Client: The target is a SnoaL-like domain-containing protein, possibly just one domain of it: MNTTESVLDHHLETFAEQDLTGVMEDYTDGSVVVTNMGTFRGREEIEGLFEDLFAEFADPEATITMDEQLTEGEFGYIIWHAETPENVYEFATDTFYIPDEIIEFQTFAGKVSPKD

The starting nanobody is: QVQLVESGGGLVQAGGSLRLSCAASGRTSSVRAMGWYRQAPGKQRELVAAIRRSGRTNYGDFVKGRFTISRGNAKNTVYLQMNSLSVEDTAVYYCAASRVLLKPGEKYTVSHMDYWGQGTQVTVSS

Backbone model:
Amino acid sequence: MNTTESVLDHHLETFAEQDLTGVMEDYTDGSVVVTNMGTFRGREEIEGLFEDLFAEFADPEATITMDEQLTEGEFGYIIWHAETPENVYEFATDTFYIPDEIIEFQTFAGKVSPKD
Amino acid sequence: QVQLVESGGGLVQAGGSLRLSCAASGRTSSVRAMGWYRQAPGKQRELVAAIRRSGRTNYGDFVKGRFTISRGNAKNTVYLQMNSLSVEDTAVYYCAASRVLLKPGEKYTVSHMDYWGQGTQVTVSS
Repeated sequence: MNTTESVLDHHLETFAEQDLTGVMEDYTDGSVVVTNMGTFRGREEIEGLFEDLFAEFADPEATITMDEQLTEGEFGYIIWHAETPENVYEFATDTFYIPDEIIEFQTFAGKVSPKD
Repeated sequence: QVQLVESGGGLVQAGGSLRLSCAASGRTSSVRAMGWYRQAPGKQRELVAAIRRSGRTNYGDFVKGRFTISRGNAKNTVYLQMNSLSVEDTAVYYCAASRVLLKPGEKYTVSHMDYWGQGTQVTVSS
């Protein structure tokens, strides 16, 4: 098991637990997360992003289904979909650059439809 | 798609042991958990054991330490070691796989499973 695959597995497991401390272990002040909703730079902004996501995904009715999980060299790639009481995540993808034990750069793009 | 093939079923005397194997093939990279479920005639399919990609395991309450789920070295094969078998363990045993990323404190249910094998019969004689 390579370091990139280990970090990706850790990221997904800590997300599933809504473990803010755990998920933030994989980011530094140099980390950048670019999304179709905005760019989050450094630990404080990224932590804010996960605080909001965890508030939504902590609901017992929330489900996450992984459609793809791949690693290629130092890059991780996932495709997933999800449903929460508030939203349907019809299609989502993340790409991760993990050159060491740290997520240095990550993208997220998703089609998210409110359930109102 | 993911295909699951079970083996190792058969006839065994009460008190005996069997080891079931399940080999997964196809698009297995998205699989978050694999497991074993069983169904006796006239009963609903019920959890026997599940193992997650992380290695965490869950067992049905009736197992009471008699069965052990494990993964092969290649991670695409799961095993169910069944010890101290009784007549109540007679059932068709199904391998199953899930793409659901489930919270650590929860157990995989039948509705979480995306893929199923054809089943292997286990018959325990008294």

Where do they meet?

Consultant: The structures and outcomes here are all computed, with no binding measured. Numbering is sequential along each chain and follows no antibody scheme.

The target offers a strand, Ile64 to Leu70, beside a helix carrying acidic Glu5, Asp9, Glu13 and Glu17. In the binder's CDR3 loop, Arg99 and Leu101 form backbone hydrogen bonds with that strand. CDR1 lies farther along it, while Arg53 and Arg56 of CDR2 form salt bridges with the helix.

Client: What does tyrosine in place of the binder's Ser29 do?

Consultant: Predicted binding is weaker than for the starting design. This CDR1 serine hydrogen-bonds to target Glu68, and a bulky ring may not fit there, though the candidate has no reliable pose to confirm that.

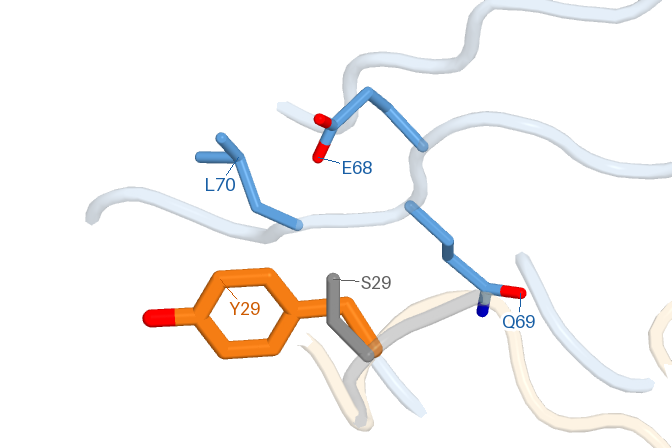
Tyrosine in place of Ser29 near target Glu68, Gln69 and Leu70, with the old side chain gray, the new one orange and target residues blue. The close-ups each come from a single predicted structure, whose polar contacts are dashed; only those that persist from model to model count as bonds in the text.

Client: And lysine in place of Gly105, with arginine in place of Glu106?

Consultant: That makes predicted binding stronger. Neither original CDR3 residue holds a steady contact, nor does Lys105, but Arg106 hydrogen-bonds to the backbone of target Pro60. Added positive charge plausibly suits this acidic target. Both substitutions carry forward in the best design so far.

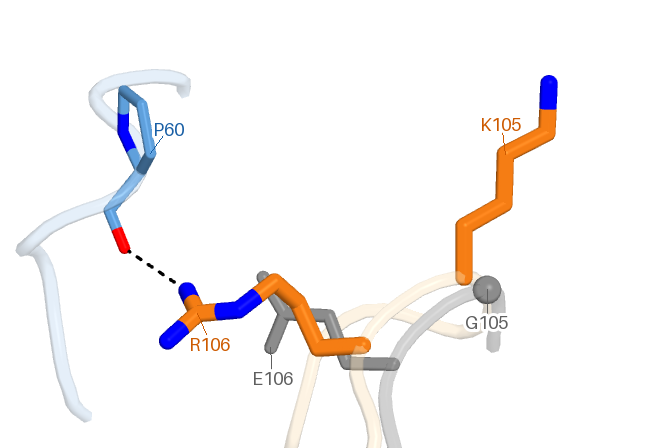
Lysine and arginine in place of Gly105 and Glu106, with target Pro60.

Client: What about glycine in place of Val100?

Consultant: Binding is predicted to be weaker than for the best design so far. The valine only grazes target Ile64 and Thr65, yet without it the binder's placement is uncertain. Glycine may loosen CDR3 between the residues that pair with the strand.

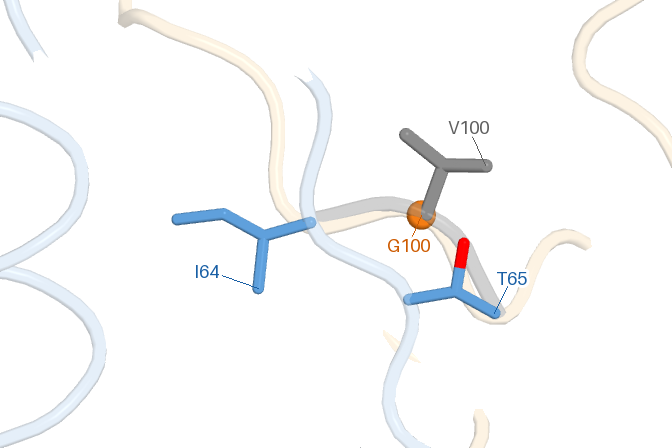
Glycine in place of Val100, beside target Ile64 and Thr65.

Client: Valine in place of Leu101, plus glycine in place of Lys103?

Consultant: Predicted binding weakens. Leu101 rests against target Leu12, Ala16 and Ile64. In a shifted pose, the shorter valine keeps the backbone bond and packs against target Ile64 and Met66, but loses the helix. Glycine gives up the lysine's hydrogen bonds to target Gln18 and the Phe57 backbone. Either loss could contribute.

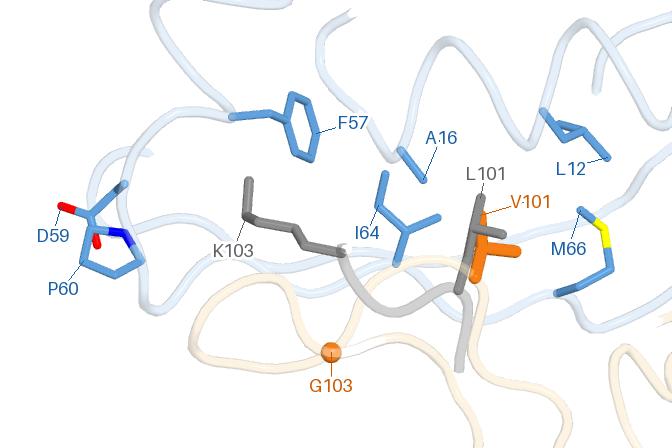
Valine and glycine in place of Leu101 and Lys103, with target Leu12, Ala16, Phe57 and Ile64.

Client: Suppose we put valine in place of Arg27, lysine in place of Arg99 and tyrosine in place of Leu101?

Consultant: Expect much weaker binding, with no dependable pose. The arginines form salt bridges with target Glu68 and Asp67, respectively. Valine cannot, lysine has a shorter reach, and tyrosine may crowd the leucine's hydrophobic patch, but their effects cannot be separated.

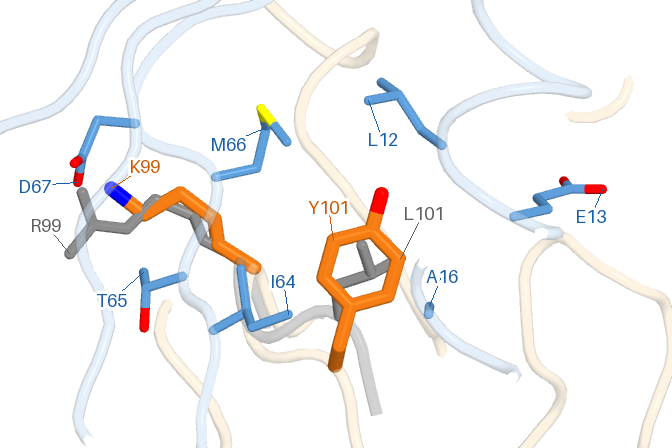
Lysine and tyrosine in place of Arg99 and Leu101, with target Leu12, Ile64 and Asp67.

Client: How does arginine in place of Lys103 fare alongside glycine in place of Arg106?

Consultant: Predicted binding is far weaker. The original side chains hydrogen-bond to target Gln18 and the backbones of Phe57 and Pro60. The new contacts are uncertain, but losing a positive charge and making CDR3 more flexible could both hurt.

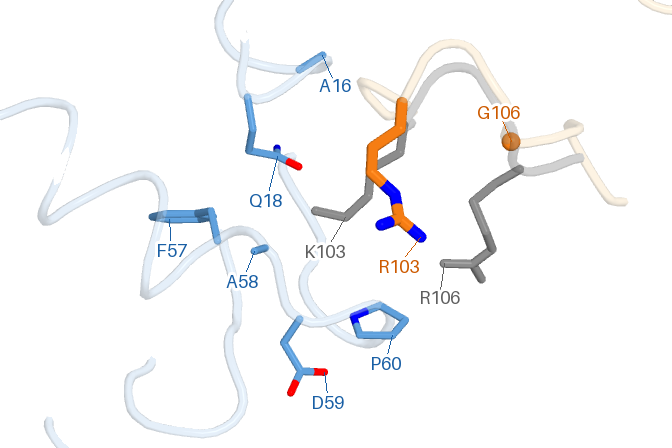
Arginine and glycine in place of Lys103 and Arg106, near target Gln18, Phe57 and Pro60.

Client: In CDR1, what of asparagine in place of Ser29, aspartate in place of Ser30 and lysine in place of Arg32?

Consultant: This candidate is modelled as binding much more weakly, and cannot be placed reliably. The original trio engages target Met66 and Gln69. Aspartate might be repelled by the target's nearby Asp67 and Glu68, although it is not tested alone.

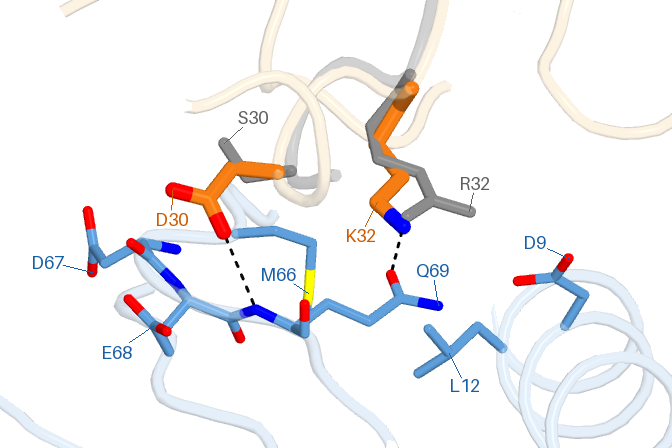
Aspartate and lysine in place of Ser30 and Arg32, along target Met66 to Gln69.

Client: Take threonine in place of Arg53, arginine in place of Val100 and valine in place of Arg106. What happens?

Consultant: Computed binding is weaker. Threonine cannot reproduce Arg53's salt bridges with target Glu5 and Asp9, and valine's side chain cannot hydrogen-bond to target Pro60. Without a trustworthy pose, the role of Arg100 beside the strand is unclear.

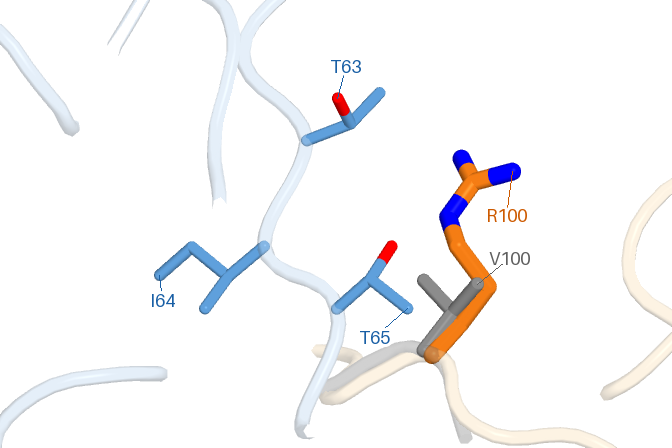
Arginine in place of Val100, beside target Thr63, Ile64 and Thr65.

Client: Asparagine in place of Ser30, with phenylalanine in place of Leu101?

Consultant: The prediction is weaker binding, with the pose unresolved. In the best design so far, Ser30 touches target Met66 and Leu101 fits between helix and strand. Phenylalanine is hydrophobic too, so its shape may be the problem, or the larger asparagine may be.

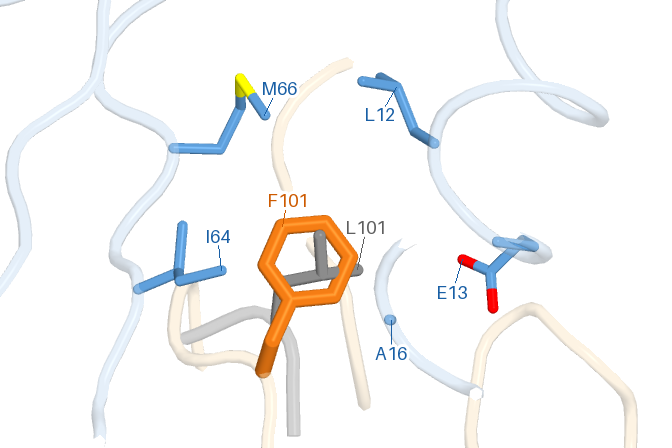
Phenylalanine in place of Leu101, among target Leu12, Ala16 and Ile64.

Client: What about glutamine in place of Arg32?

Consultant: Predicted binding becomes much stronger, and this is now the best design so far. Like arginine, glutamine packs against target Met66 and hydrogen-bonds to Gln69, so its own contacts don't explain the gain. Nearby, binder Ser29 now pairs backbone to backbone with target Gln69, which binder Arg53 also engages. A smaller, neutral residue may let those neighbours settle.

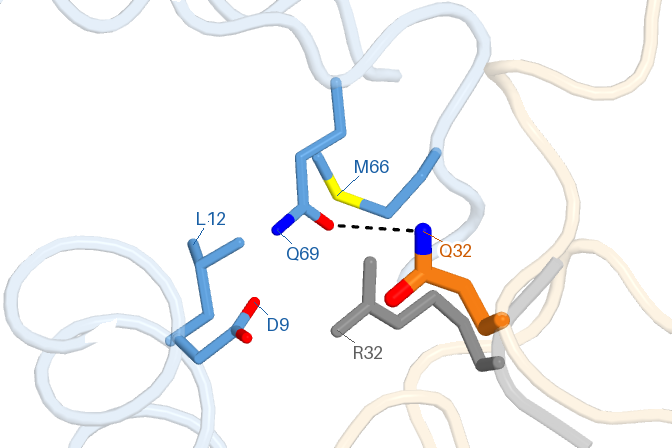
Glutamine in place of Arg32, with target Met66 and Gln69.

Client: And isoleucine in place of Val31, threonine in place of Val100 and glycine in place of Lys103?

Consultant: Together they strengthen predicted binding, and all three carry forward. Position 31 has no steady contact either way, and position 100 still just brushes the strand. Glycine surrenders hydrogen bonds to target Ala16 and Gln18, while binder Lys105 comes to rest on target Glu17. The loop may sit better, but no single substitution can take the credit.

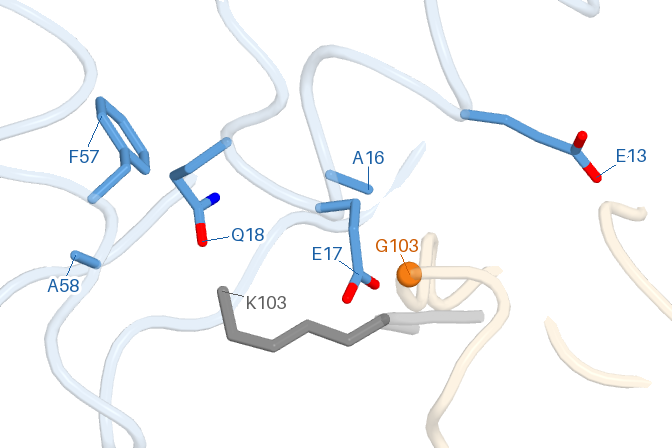
Glycine in place of Lys103, near target Ala16, Glu17 and Gln18.

Client: What follows from aspartate in place of Ser30, lysine in place of Arg56 and glutamine in place of Arg99?

Consultant: Much weaker predicted binding. Lys56 keeps a salt bridge with target Glu13 and adds one with Glu17. Gln99 preserves backbone pairing with target Met66 but loses the salt bridge to Asp67, against which binder Asp30 now sits. Trading that acid's positive partner for a negative neighbour is probably costly.

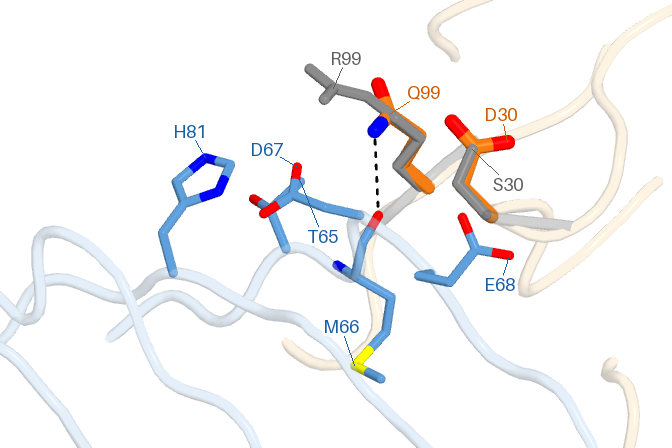
Aspartate and glutamine in place of Ser30 and Arg99, around target Met66 and Asp67.

Client: Threonine in place of Ser30, asparagine in place of Ser54 and tyrosine in place of Arg106?

Consultant: Modelled binding is far weaker. The pose shifts, moving binder position 30 from target Asp67 to Glu68. Asn54 hydrogen-bonds to target Glu17 as well as Glu13, while Tyr106 loses a faint touch on target Pro60. Binder Ser29 loses its backbone pairing and its contacts with target Glu68 and Leu70, which may outweigh the gains on the helix.

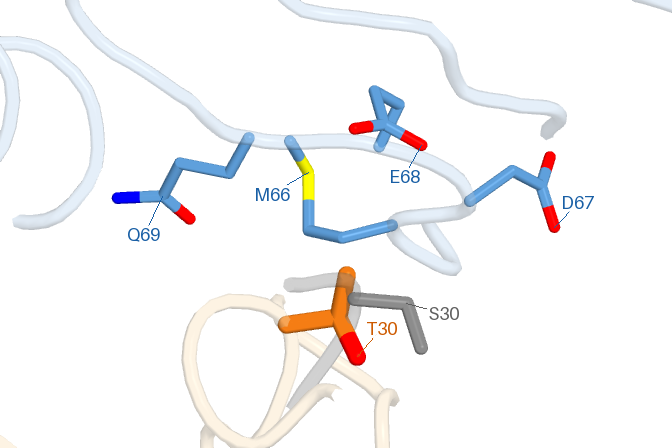
Threonine in place of Ser30, beside target Asp67 and Glu68.

Client: How about serine in place of Gly103?

Consultant: Predicted binding is essentially unchanged. Serine settles against target Glu17 as binder Lys105 loses that contact, perhaps an even trade. Glycine stays.

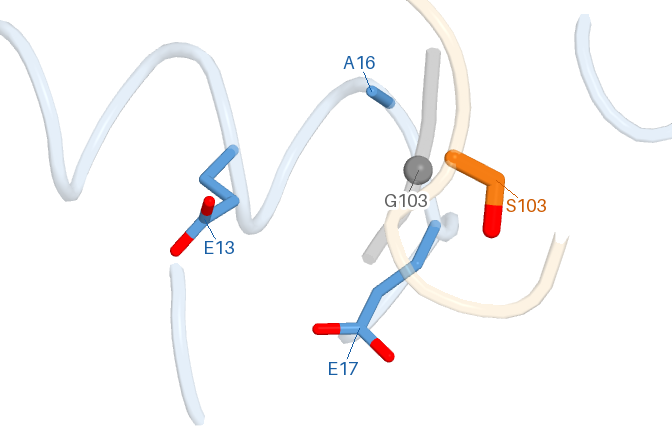
Serine in place of Gly103, with target Glu13, Ala16 and Glu17.

Client: Arginine in place of Gln32, with glutamate in place of Arg106?

Consultant: These reversions leave predicted binding much weaker. Arg32 keeps the contacts with target Met66 and Gln69, but binder Ser29 and Arg53 lose hydrogen bonds to the Gln69 backbone, consistent with position 32 influencing its neighbours. Glu106 has no steady partner and returns negative charge to a binder facing an acidic surface.

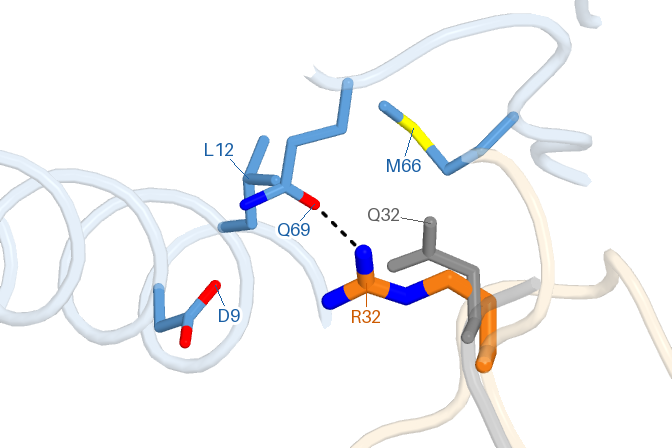
Arginine in place of Gln32, with target Met66 and Gln69.

Client: What does asparagine in place of Pro104 do?

Consultant: It weakens predicted binding. Proline lies against target Glu17, whereas asparagine lies against target Glu61, and binder Lys105 also leaves Glu17. The rigid proline may hold this turn toward the helix.

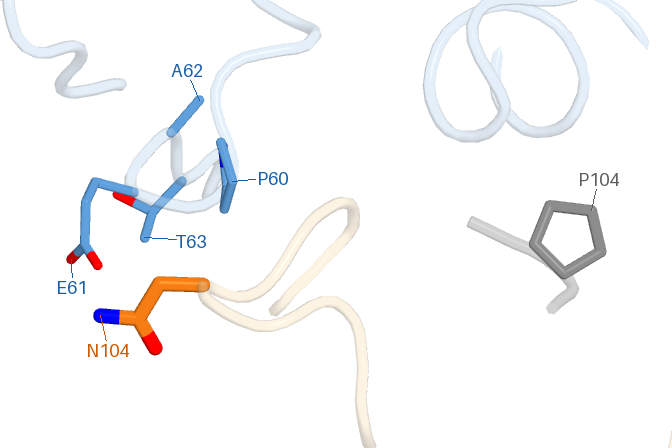
Asparagine in place of Pro104 near target Pro60 and Glu61, with the old binder laid onto the new pose.

Client: And glycine in place of both Ser29 and Arg99?

Consultant: Binding comes out far weaker in the prediction. Both positions keep their backbone pairing in a shifted pose, but serine's contacts with target Glu68 and Leu70 disappear, as do arginine's with target Thr65 and Asp67. Backbone pairing alone appears insufficient.

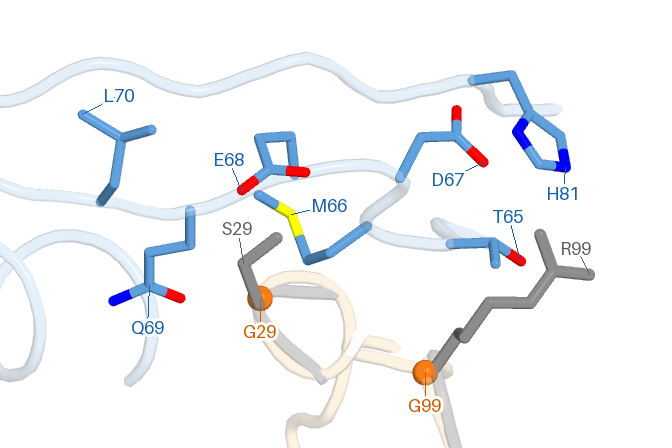
Glycine in place of Ser29 and Arg99, along target Thr65 to Leu70.

Client: Which design is best overall?

Consultant: The one carrying Ile31, Gln32, Thr100, Gly103, Lys105 and Arg106. Its predicted binding is much stronger than the starting design's, and its interface is modelled with confidence. Its sequence is: QVQLVESGGGLVQAGGSLRLSCAASGRTSSIQAMGWYRQAPGKQRELVAAIRRSGRTNYGDFVKGRFTISRGNAKNTVYLQMNSLSVEDTAVYYCAASRTLLGPKRKYTVSHMDYWGQGTQVTVSS

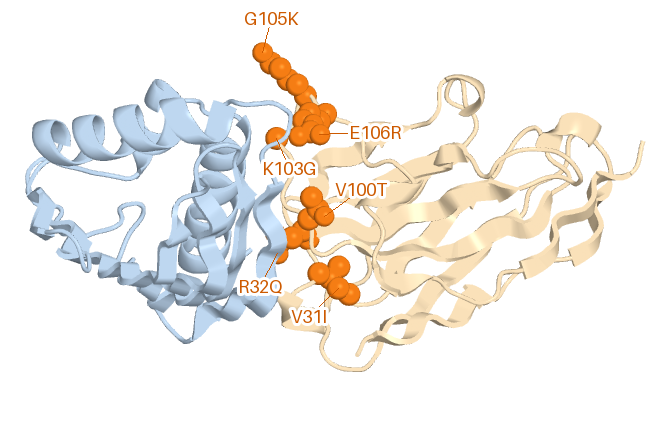
The final complex, with the target pale blue, the binder pale orange and side chains that differ from the start as orange spheres.

Client: So what does this target want from a binder?

Consultant: The predictions favor backbone pairing with its strand, supported by well-matched side chains. Binder Leu101, Arg99 and Ser29 pair with target Ile64, Met66 and Gln69, respectively. The leucine also fills the hydrophobic patch by target Leu12 and Ala16, the arginine forms a salt bridge with target Asp67, and the small serine hydrogen-bonds to target Glu68. At binder position 32, neutral glutamine over arginine is the clearest single gain.

Against the acidic helix, they favor positive and polar groups: binder Ser54 and Arg56 meet target Glu13, framework Lys75 meets target Glu5, and binder Pro104 and Lys105 meet target Glu17. Binder Arg53 holds target Gln69, and binder position 103 accepts glycine or serine.

They disfavor tyrosine at binder position 29, glycine at 100 and asparagine at 104. Replacing Ser30, Arg99 or Leu101, or adding negative charge, also looks unfavorable, though that evidence comes only from combined substitutions.